# A nanobody against an XRE family transcriptional regulator from Bacteroidales

Target sequence: MKFCDYIRQHRESLGLAQKELAEVLSVDVPMYSRYERGQRPLKEEHIPILASKLKVDCGELRKMWIADKVLSVVNEEEDASDILNIVAENINDGKKSDYGN

Starting nanobody, numbered sequentially along the chain: EVQLAESGGGLVEPGGSLRLSCAASGRTSSIFFSGWGRQAPGKQRELVATISSRGTANYVDSVKGRFTISRDNAKNTVYLQMNSLKPEDTAVYYCNAPYLSSSFHFALSWGQGTQVTVSS

Predicted starting complex, target first:
């Protein structure tokens, strides 16, 4: 499933209507429905508001949101795992030393 | 992928306590966070609590102050300490965890559930 599907499931498990989420995000219901259906990407400023309303730690929800974006770029790649491992290794090496690529 | 197994349910009198356990196995390093939900007869499943990888907890209002979610990272286990139990807490309790699958899709794992019954 996509990040938007997870958001929908969480909202439903709290018994919240789409209108209640639309109100806290300051959008109309049709626009919020597009976010939940994956027809429009959520914005960075939406994530803390959603986390508070949905009873999820903001840092964890942001991590999922970012992961969803990364996966949409690499999901169809045959070498997706190798690509992600190279990226992860270079992030870790940068934290330990001034190792260049 | 990720498998979850709940335990610790049972029959308890009003005002009593139970501690639920949720053991995770499989790709546990891919879990984003963990939570507990519950489903009473004839009702939809509802969220009860979530806990971040760092131990930050969130609760729904109906259990706040009575329930405590916690984790033991060494055991890959999440707990729900339930105090001051009421008959309305009667439900099958499920643990859940959103995670990243080996095929690079989000997945949501739920356990099989453990029954909690609160009655006199």
């Amino acid at each position: 499933m996509k990040f938007c599907d997870y958001i929908r499931q969480h909202r439903e498990s709290l018994g919240l209507a789409q209108k209640e989420l639309a109100e806290v995000l300051s959008v109309d219901v049709p626009m919020y429905s597009r976010y939940e259906r994956g027809q429009r990407p959520l914005k960075e400023e939406h994530i803390p508001i959603l986390a508070s309303k949905l009873k999820v730690d903001c840092g964890e929800l942001r991590k999922m949101w970012i992961a969803d974006k990364v996966l949409s770029v690499v999901n169809e790649e045959e070498d997706a795992s190798d690509i992600l491992n190279i990226v992860a290794e270079n992030i870790n090496d940068g934290k330990k030393s001034d190792y260049g690529n | 992928e990720v498998q979850l197994a709940e335990s610790g349910g049972g029959l308890v009198e009003p005002g009593g306590s139970l501690r639920l356990s949720c053991a995770a196995s499989g790709r546990t390093s891919s879990i984003f966070f963990s939570g507990w939900g519950r489903q009473a007869p004839g009702k939809q499943r509802e969220l009860v609590a979530t806990i971040s990888s760092r131990g930050t907890a969130n609760y729904v209002d109906s259990v706040k102050g009575r329930f405590t979610i916690s984790r033991d990272n060494a055991k890959n286990t999440v707990y729900l300490q339930m105090n001051s139990l009421k008959p309305e807490d009667t439900a099958v309790y499920y643990c859940n965890a959103p995670y990243l699958s080996s095929s690079f899709h989000f997945a949501l794992s739920w356990g099989q559930g453990t029954q909690v019954t609160v009655s006199s």

All structures and binding effects here are computer predictions, not measurements.

## The binder's loops and the target's helices

Q: Trial 1 makes F32->W and S53->K in the starting design, the current reference. Binder F32 rests on target K63, M64 and A67, while S53 hydrogen-bonds to target E60. What happens?

A: The variant ranks worse and has no reliable binding pose. Lysine could complement E60's charge, but may be too long to reproduce serine's close hydrogen bonding.

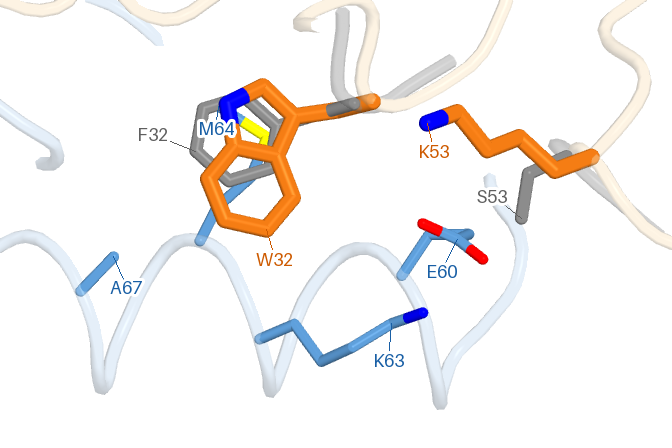
F32->W and S53->K near target E60, K63, M64 and A67, with old side chains gray, new ones orange and target residues blue. Only one of the repeated predictions is pictured each time, with dashes for its possible hydrogen bonds; a bond that most other predictions lack is treated as absent in the text.

Q: Trial 2 combines S52->R, S53->T, F104->R and F106->L. The serines meet target E60, F104 touches target L71, and F106 spreads across target M1, K2, F3, M64, A67 and D68. How does it fare?

A: It is predicted to bind more weakly, and its placement is uncertain. Removing both CDR3 rings probably sacrifices nonpolar contact.

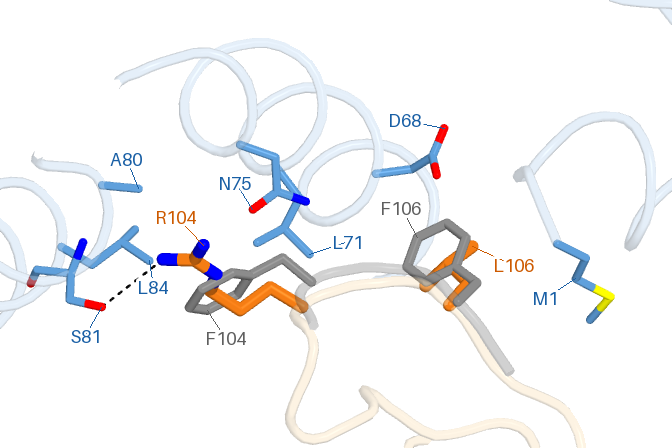
F106->L and F104->R with target M1, D68, L71 and L84.

Q: Trial 3 pairs F33->I with N58->Y. Binder F33 lies against target Y6, V56, E60 and M64, and N58 against target K55. What is the effect?

A: The pair ranks far worse. With no dependable pose, the contacts cannot show which mutation is responsible.

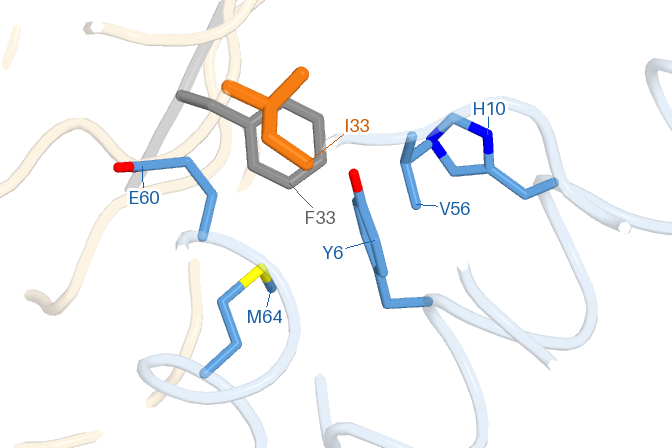
F33->I beside target Y6, V56, E60 and M64.

Q: Trial 4 makes F32->M and F104->I, replacing rings that touch target M64 and L71, respectively. How do these nonpolar substitutes do?

A: By the model, the variant is much less likely to bind, and no clear pose emerges. Shape may matter here as well as hydrophobicity.

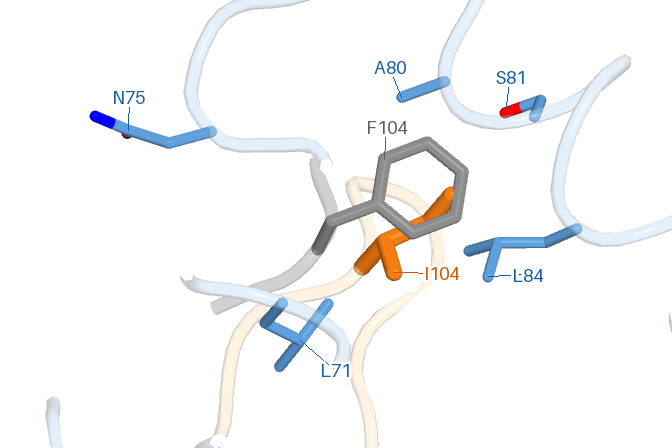
F104->I near target L71, A80 and L84.

Q: Trial 5 introduces F32->V, S52->Y, Y59->E and P98->I. Binder F32 contacts target K63, M64 and A67, S52 meets target D57 and E60, Y59 grazes target K55, and P98 touches target Y6 and M64. What follows?

A: Predicted binding weakens sharply, leaving the pose unresolved. Tyrosine may crowd position 52 and valine underfill position 32, though neither is tested alone.

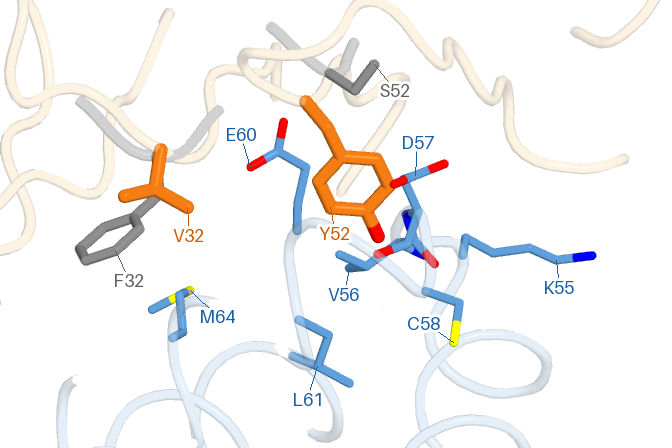
S52->Y and F32->V, overlaid on the reference pose, with target D57, E60 and M64.

## CDR3 and its neighbors

Q: Trial 6 makes F104->L and A107->E. Binder F104 sits on target L71, and A107 only brushes target M1. Where does it rank?

A: About level with the reference, which stays in place. L104 touches target L71 and L84, and E107 remains peripheral. Binder F33 loses target M64 and L100 loses target L71, so gains and losses may cancel.

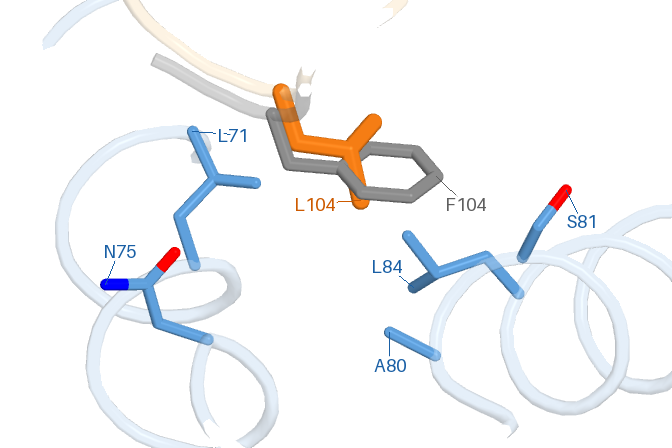
F104->L beside target L71 and L84.

Q: Trial 7 tries S53->H, F104->Q and F106->K. These replace a hydrogen-bond partner of target E60, the ring on target L71, and the ring spanning target M1, F3 and M64. What is predicted?

A: Binding is expected to be far weaker, and the model finds no convincing pose. Polar side chains probably make poor partners for these largely nonpolar surfaces.

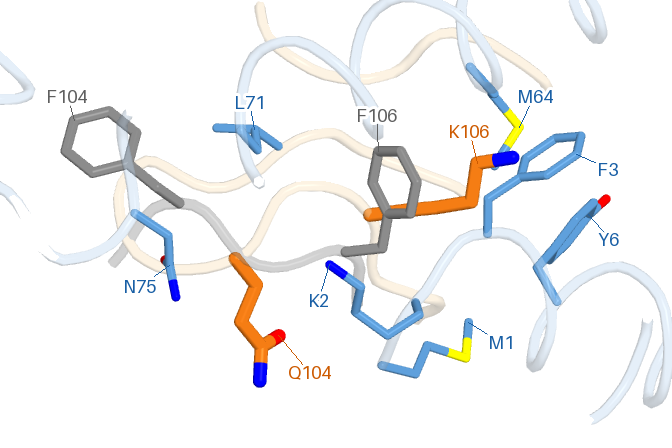
F106->K and F104->Q, superimposed on the reference pose, near target M1, F3, M64 and L71.

Q: Trial 8 combines N58->D, L100->I, F104->S and L108->S. Binder N58 touches target K55, L100 and F104 share target L71, and L108 skims target M1, Y6 and Q9. What results?

A: The design ranks worse, with no trustworthy pose. A small serine at 104 may leave L71 poorly covered.

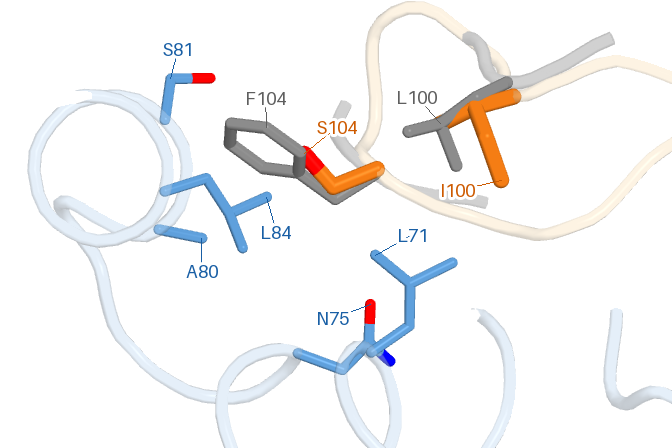
F104->S and L100->I near target L71, A80 and L84.

Q: Trial 9 changes neighbors in CDR1, with F32->L and F33->Y. Both original rings touch target M64, and F33 also reaches target Y6, V56 and E60. How does the model respond?

A: It rates binding much less likely and cannot place the nanobody reliably. Leucine may cover less of the helix, or tyrosine's hydroxyl may lack a partner.

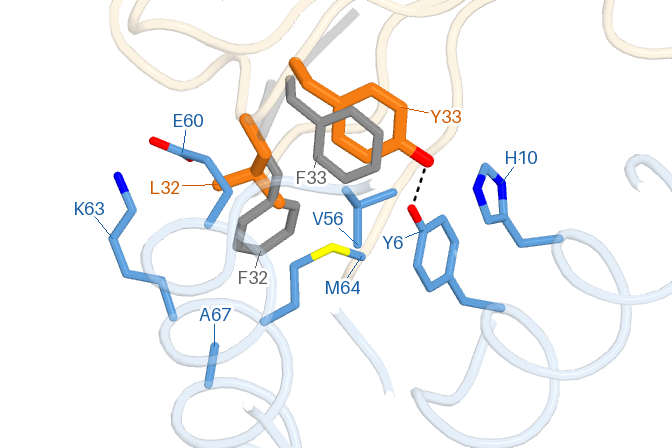
F33->Y and F32->L with target Y6, V56, K63 and M64.

Q: Trial 10 makes F33->M, S53->T, R54->K and F106->W. Binder F33 and F106 both contact target M64, while S53 hydrogen-bonds to target E60 and R54 barely reaches it. What is the outcome?

A: The mutations are predicted to weaken binding, and the pose is uncertain. Tryptophan might not fit the space at 106, but the other changes cloud that reading.

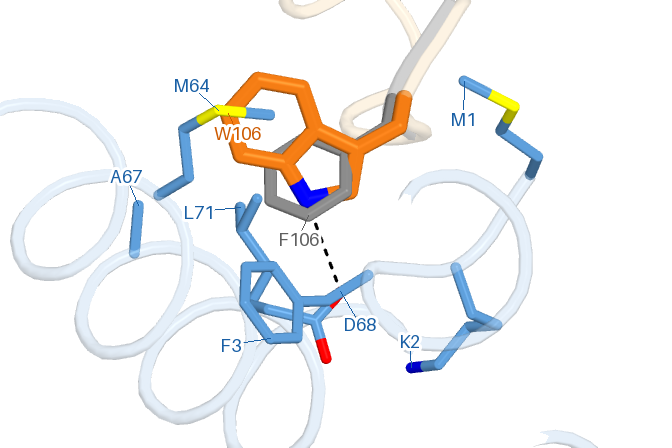
F106->W among target M1, F3, M64 and D68.

## Around target K55 and L71

Q: Trial 11 pairs N58->F with F104->W. Binder N58 rests on target K55, and F104 on target L71. What do larger side chains do?

A: The pair ranks better and becomes the reference. F58 lies along target K55, V56 and D57. W104 covers target L71, S81 and L84, and its backbone hydrogen-bonds to target N75. Both rings plausibly bury more surface, so they share the credit.

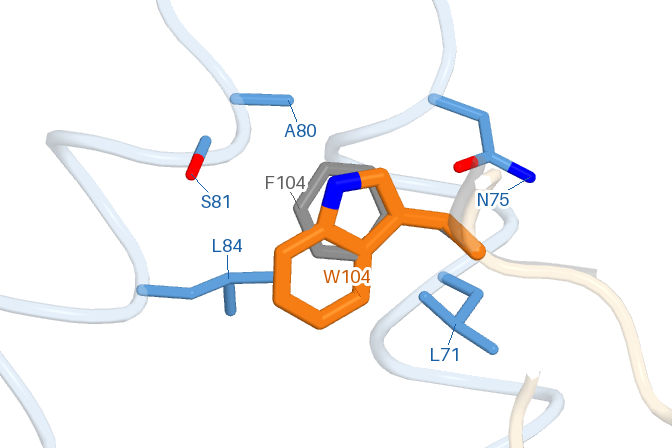
F104->W with target L71, N75, S81 and L84.

Q: Trial 12 makes T50->A, S52->R, F58->Y and P98->L. Binder T50 hydrogen-bonds to the backbone of target K55, S52 and F58 contact target D57, and P98 meets target Y6 and M64. How does it compare?

A: It ranks far worse, without a credible pose. Alanine cannot make threonine's side-chain hydrogen bond, and arginine may be too bulky at 52.

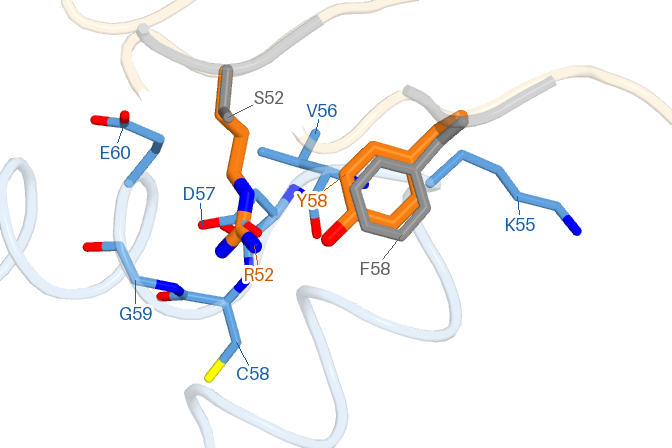
S52->R and F58->Y, laid onto the reference pose, near target K55, V56, D57 and E60.

Q: Trial 13 shrinks two side chains, with F32->S and S53->A. Binder F32 now rests on target K63 and M64, and S53 hydrogen-bonds to target E60. What happens?

A: The variant is predicted to bind much more weakly, with its position unsettled. Losing both a ring and a hydroxyl probably loosens the hold on this helix.

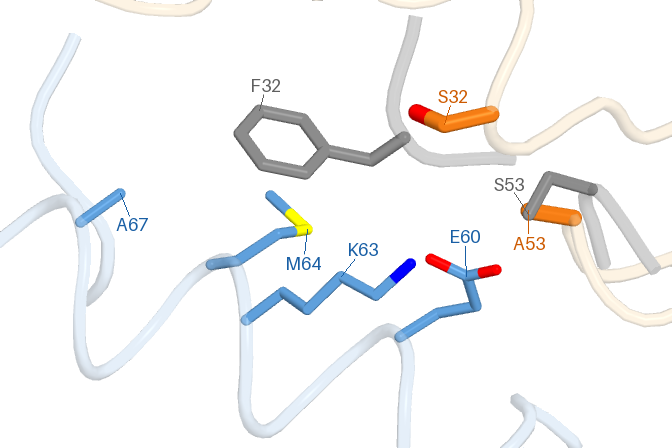
F32->S and S53->A, placed on the reference pose, beside target E60, K63 and M64.

Q: Trial 14 joins S52->V with F106->L. Binder S52 touches target D57 and E60, while F106 spans target M1, K2, F3, M64, A67 and D68. What is the result?

A: Binding becomes far less likely, by the model, and the pose shifts. L106 keeps the backbone hydrogen bond to target M1 but loses target K2, M64 and A67. V52 retains its neighbors. Binder S53 loses its backbone bond to target E60, although R54 gains a salt bridge there. Leucine seems too small to bridge the surfaces that phenylalanine joins, and valine may contribute to the shift.

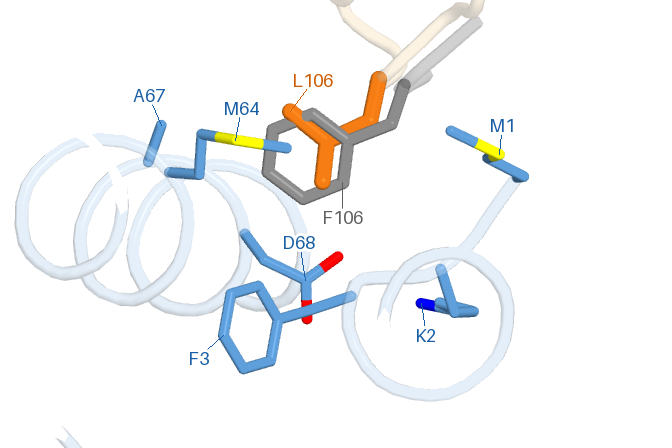
F106->L with target M1, K2, F3, M64, A67 and D68.

## Around target E60 and M64

Q: Trial 15 introduces R54->E, Y59->D and P98->I. Binder R54 has no consistent target contact, Y59 grazes target K55, and P98 touches target Y6 and M64. How does it rank?

A: Far better, and all three mutations enter the reference. E54 forms a salt bridge with target K63, despite sitting near the like-charged target E60. D59 still only grazes K55, and I98 touches Y6. Binder F33 trades target Y6 for D57 and L61, F32 gains E60, and S53 loses its backbone bond to E60.

The salt bridge and repacking may explain the gain, but no mutation is isolated. P98->I also appears in trial 5, so its companions evidently matter.

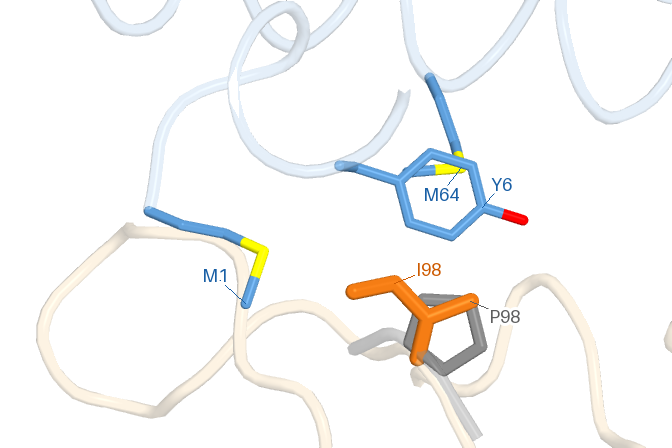
P98->I near target M1, Y6 and M64.

Q: Trial 16 makes F33->I, S52->G, T56->V and H105->S. Binder F33 contacts target V56, D57, E60, L61 and M64. S52 meets target D57 and E60, T56 meets D57, and H105 brushes target M1. What is the effect?

A: The set is predicted to strengthen binding and is carried forward. I33 keeps target V56 and E60, G52 makes only faint contact, binder V56 stays on D57, and S105 remains marginal. Binder I98 gains target M64, and W104 gains target A80 while losing a hydrogen bond to S81. F32 leaves target E60, and E54 no longer sits close to that charge.

Smaller side chains may let the interface settle with less repulsion. Trial 3 ranks far worse with the same F33->I, so its value probably depends on context.

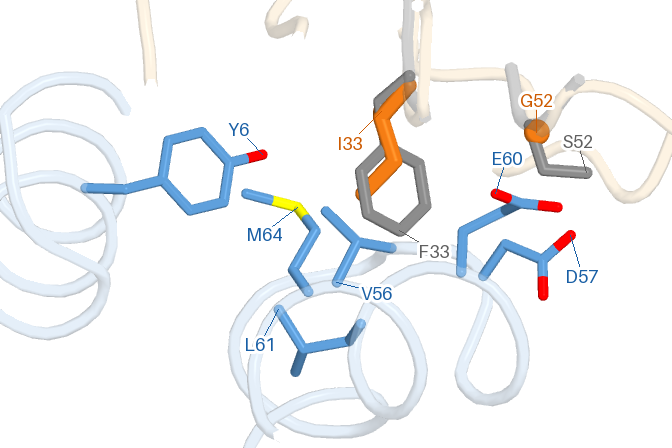
F33->I and S52->G with target V56, D57, E60 and M64.

Q: Trial 17 combines I33->V, F58->L, I98->D and L108->A. Binder I33 and F58 both touch target V56, I98 lies on target Y6 and M64, and L108 skims target M1 and Q9. How does it fare?

A: It is predicted to bind far more weakly, and no reliable pose is found. Aspartate probably pays a penalty against a nonpolar patch, while the other mutations trim hydrophobic surface.

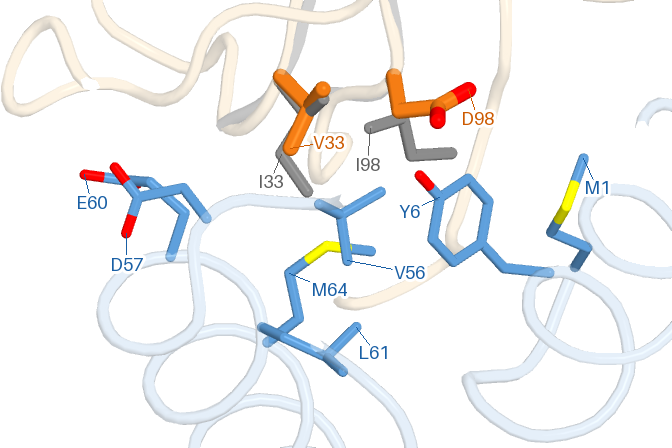
I33->V and I98->D, overlaid on the reference pose, with target Y6, V56, E60 and M64.

## What this target wants from a binder

The best design comes from trial 16 and includes the mutations of trials 11 and 15. It ranks far better than the start, with a confidently predicted interface.

Final sequence: EVQLAESGGGLVEPGGSLRLSCAASGRTSSIFISGWGRQAPGKQRELVATIGSEGVAFDVDSVKGRFTISRDNAKNTVYLQMNSLKPEDTAVYYCNAIYLSSSWSFALSWGQGTQVTVSS

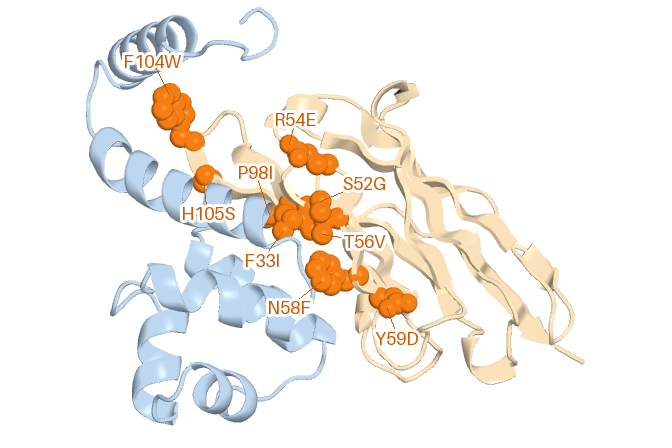
The final complex, with the target pale blue, the binder pale orange and side chains that differ from the start as orange spheres.

The predictions favor a nonpolar center. Binder F32, I98 and F106 surround target M64, with I98 also on target Y6 and F106 reaching the target's N-terminus. Every variant that replaces F32 or F106 ranks worse, though always alongside other mutations. At the sides, the model favors tryptophan at 104 against target L71, V74, A80, S81 and L84, and phenylalanine at 58 against target K55 and V56. Position 33 accepts phenylalanine or, in the right context, isoleucine.

Polar contacts complete the modelled interface. The small hydroxyl-bearing T50 and S53 bond to target K55's backbone and to E60, respectively. In the framework, binder D61 forms a salt bridge with K55, and L47 rests on target H10, S13 and L14. Acidic residues at 54 and 59 accompany the largest gain, although neither is among the final design's main contacts.

The predictions favor keeping position 52 as small as serine or glycine. They also argue against replacing S53, and against charged or small polar side chains at 32, 98, 104 and 106.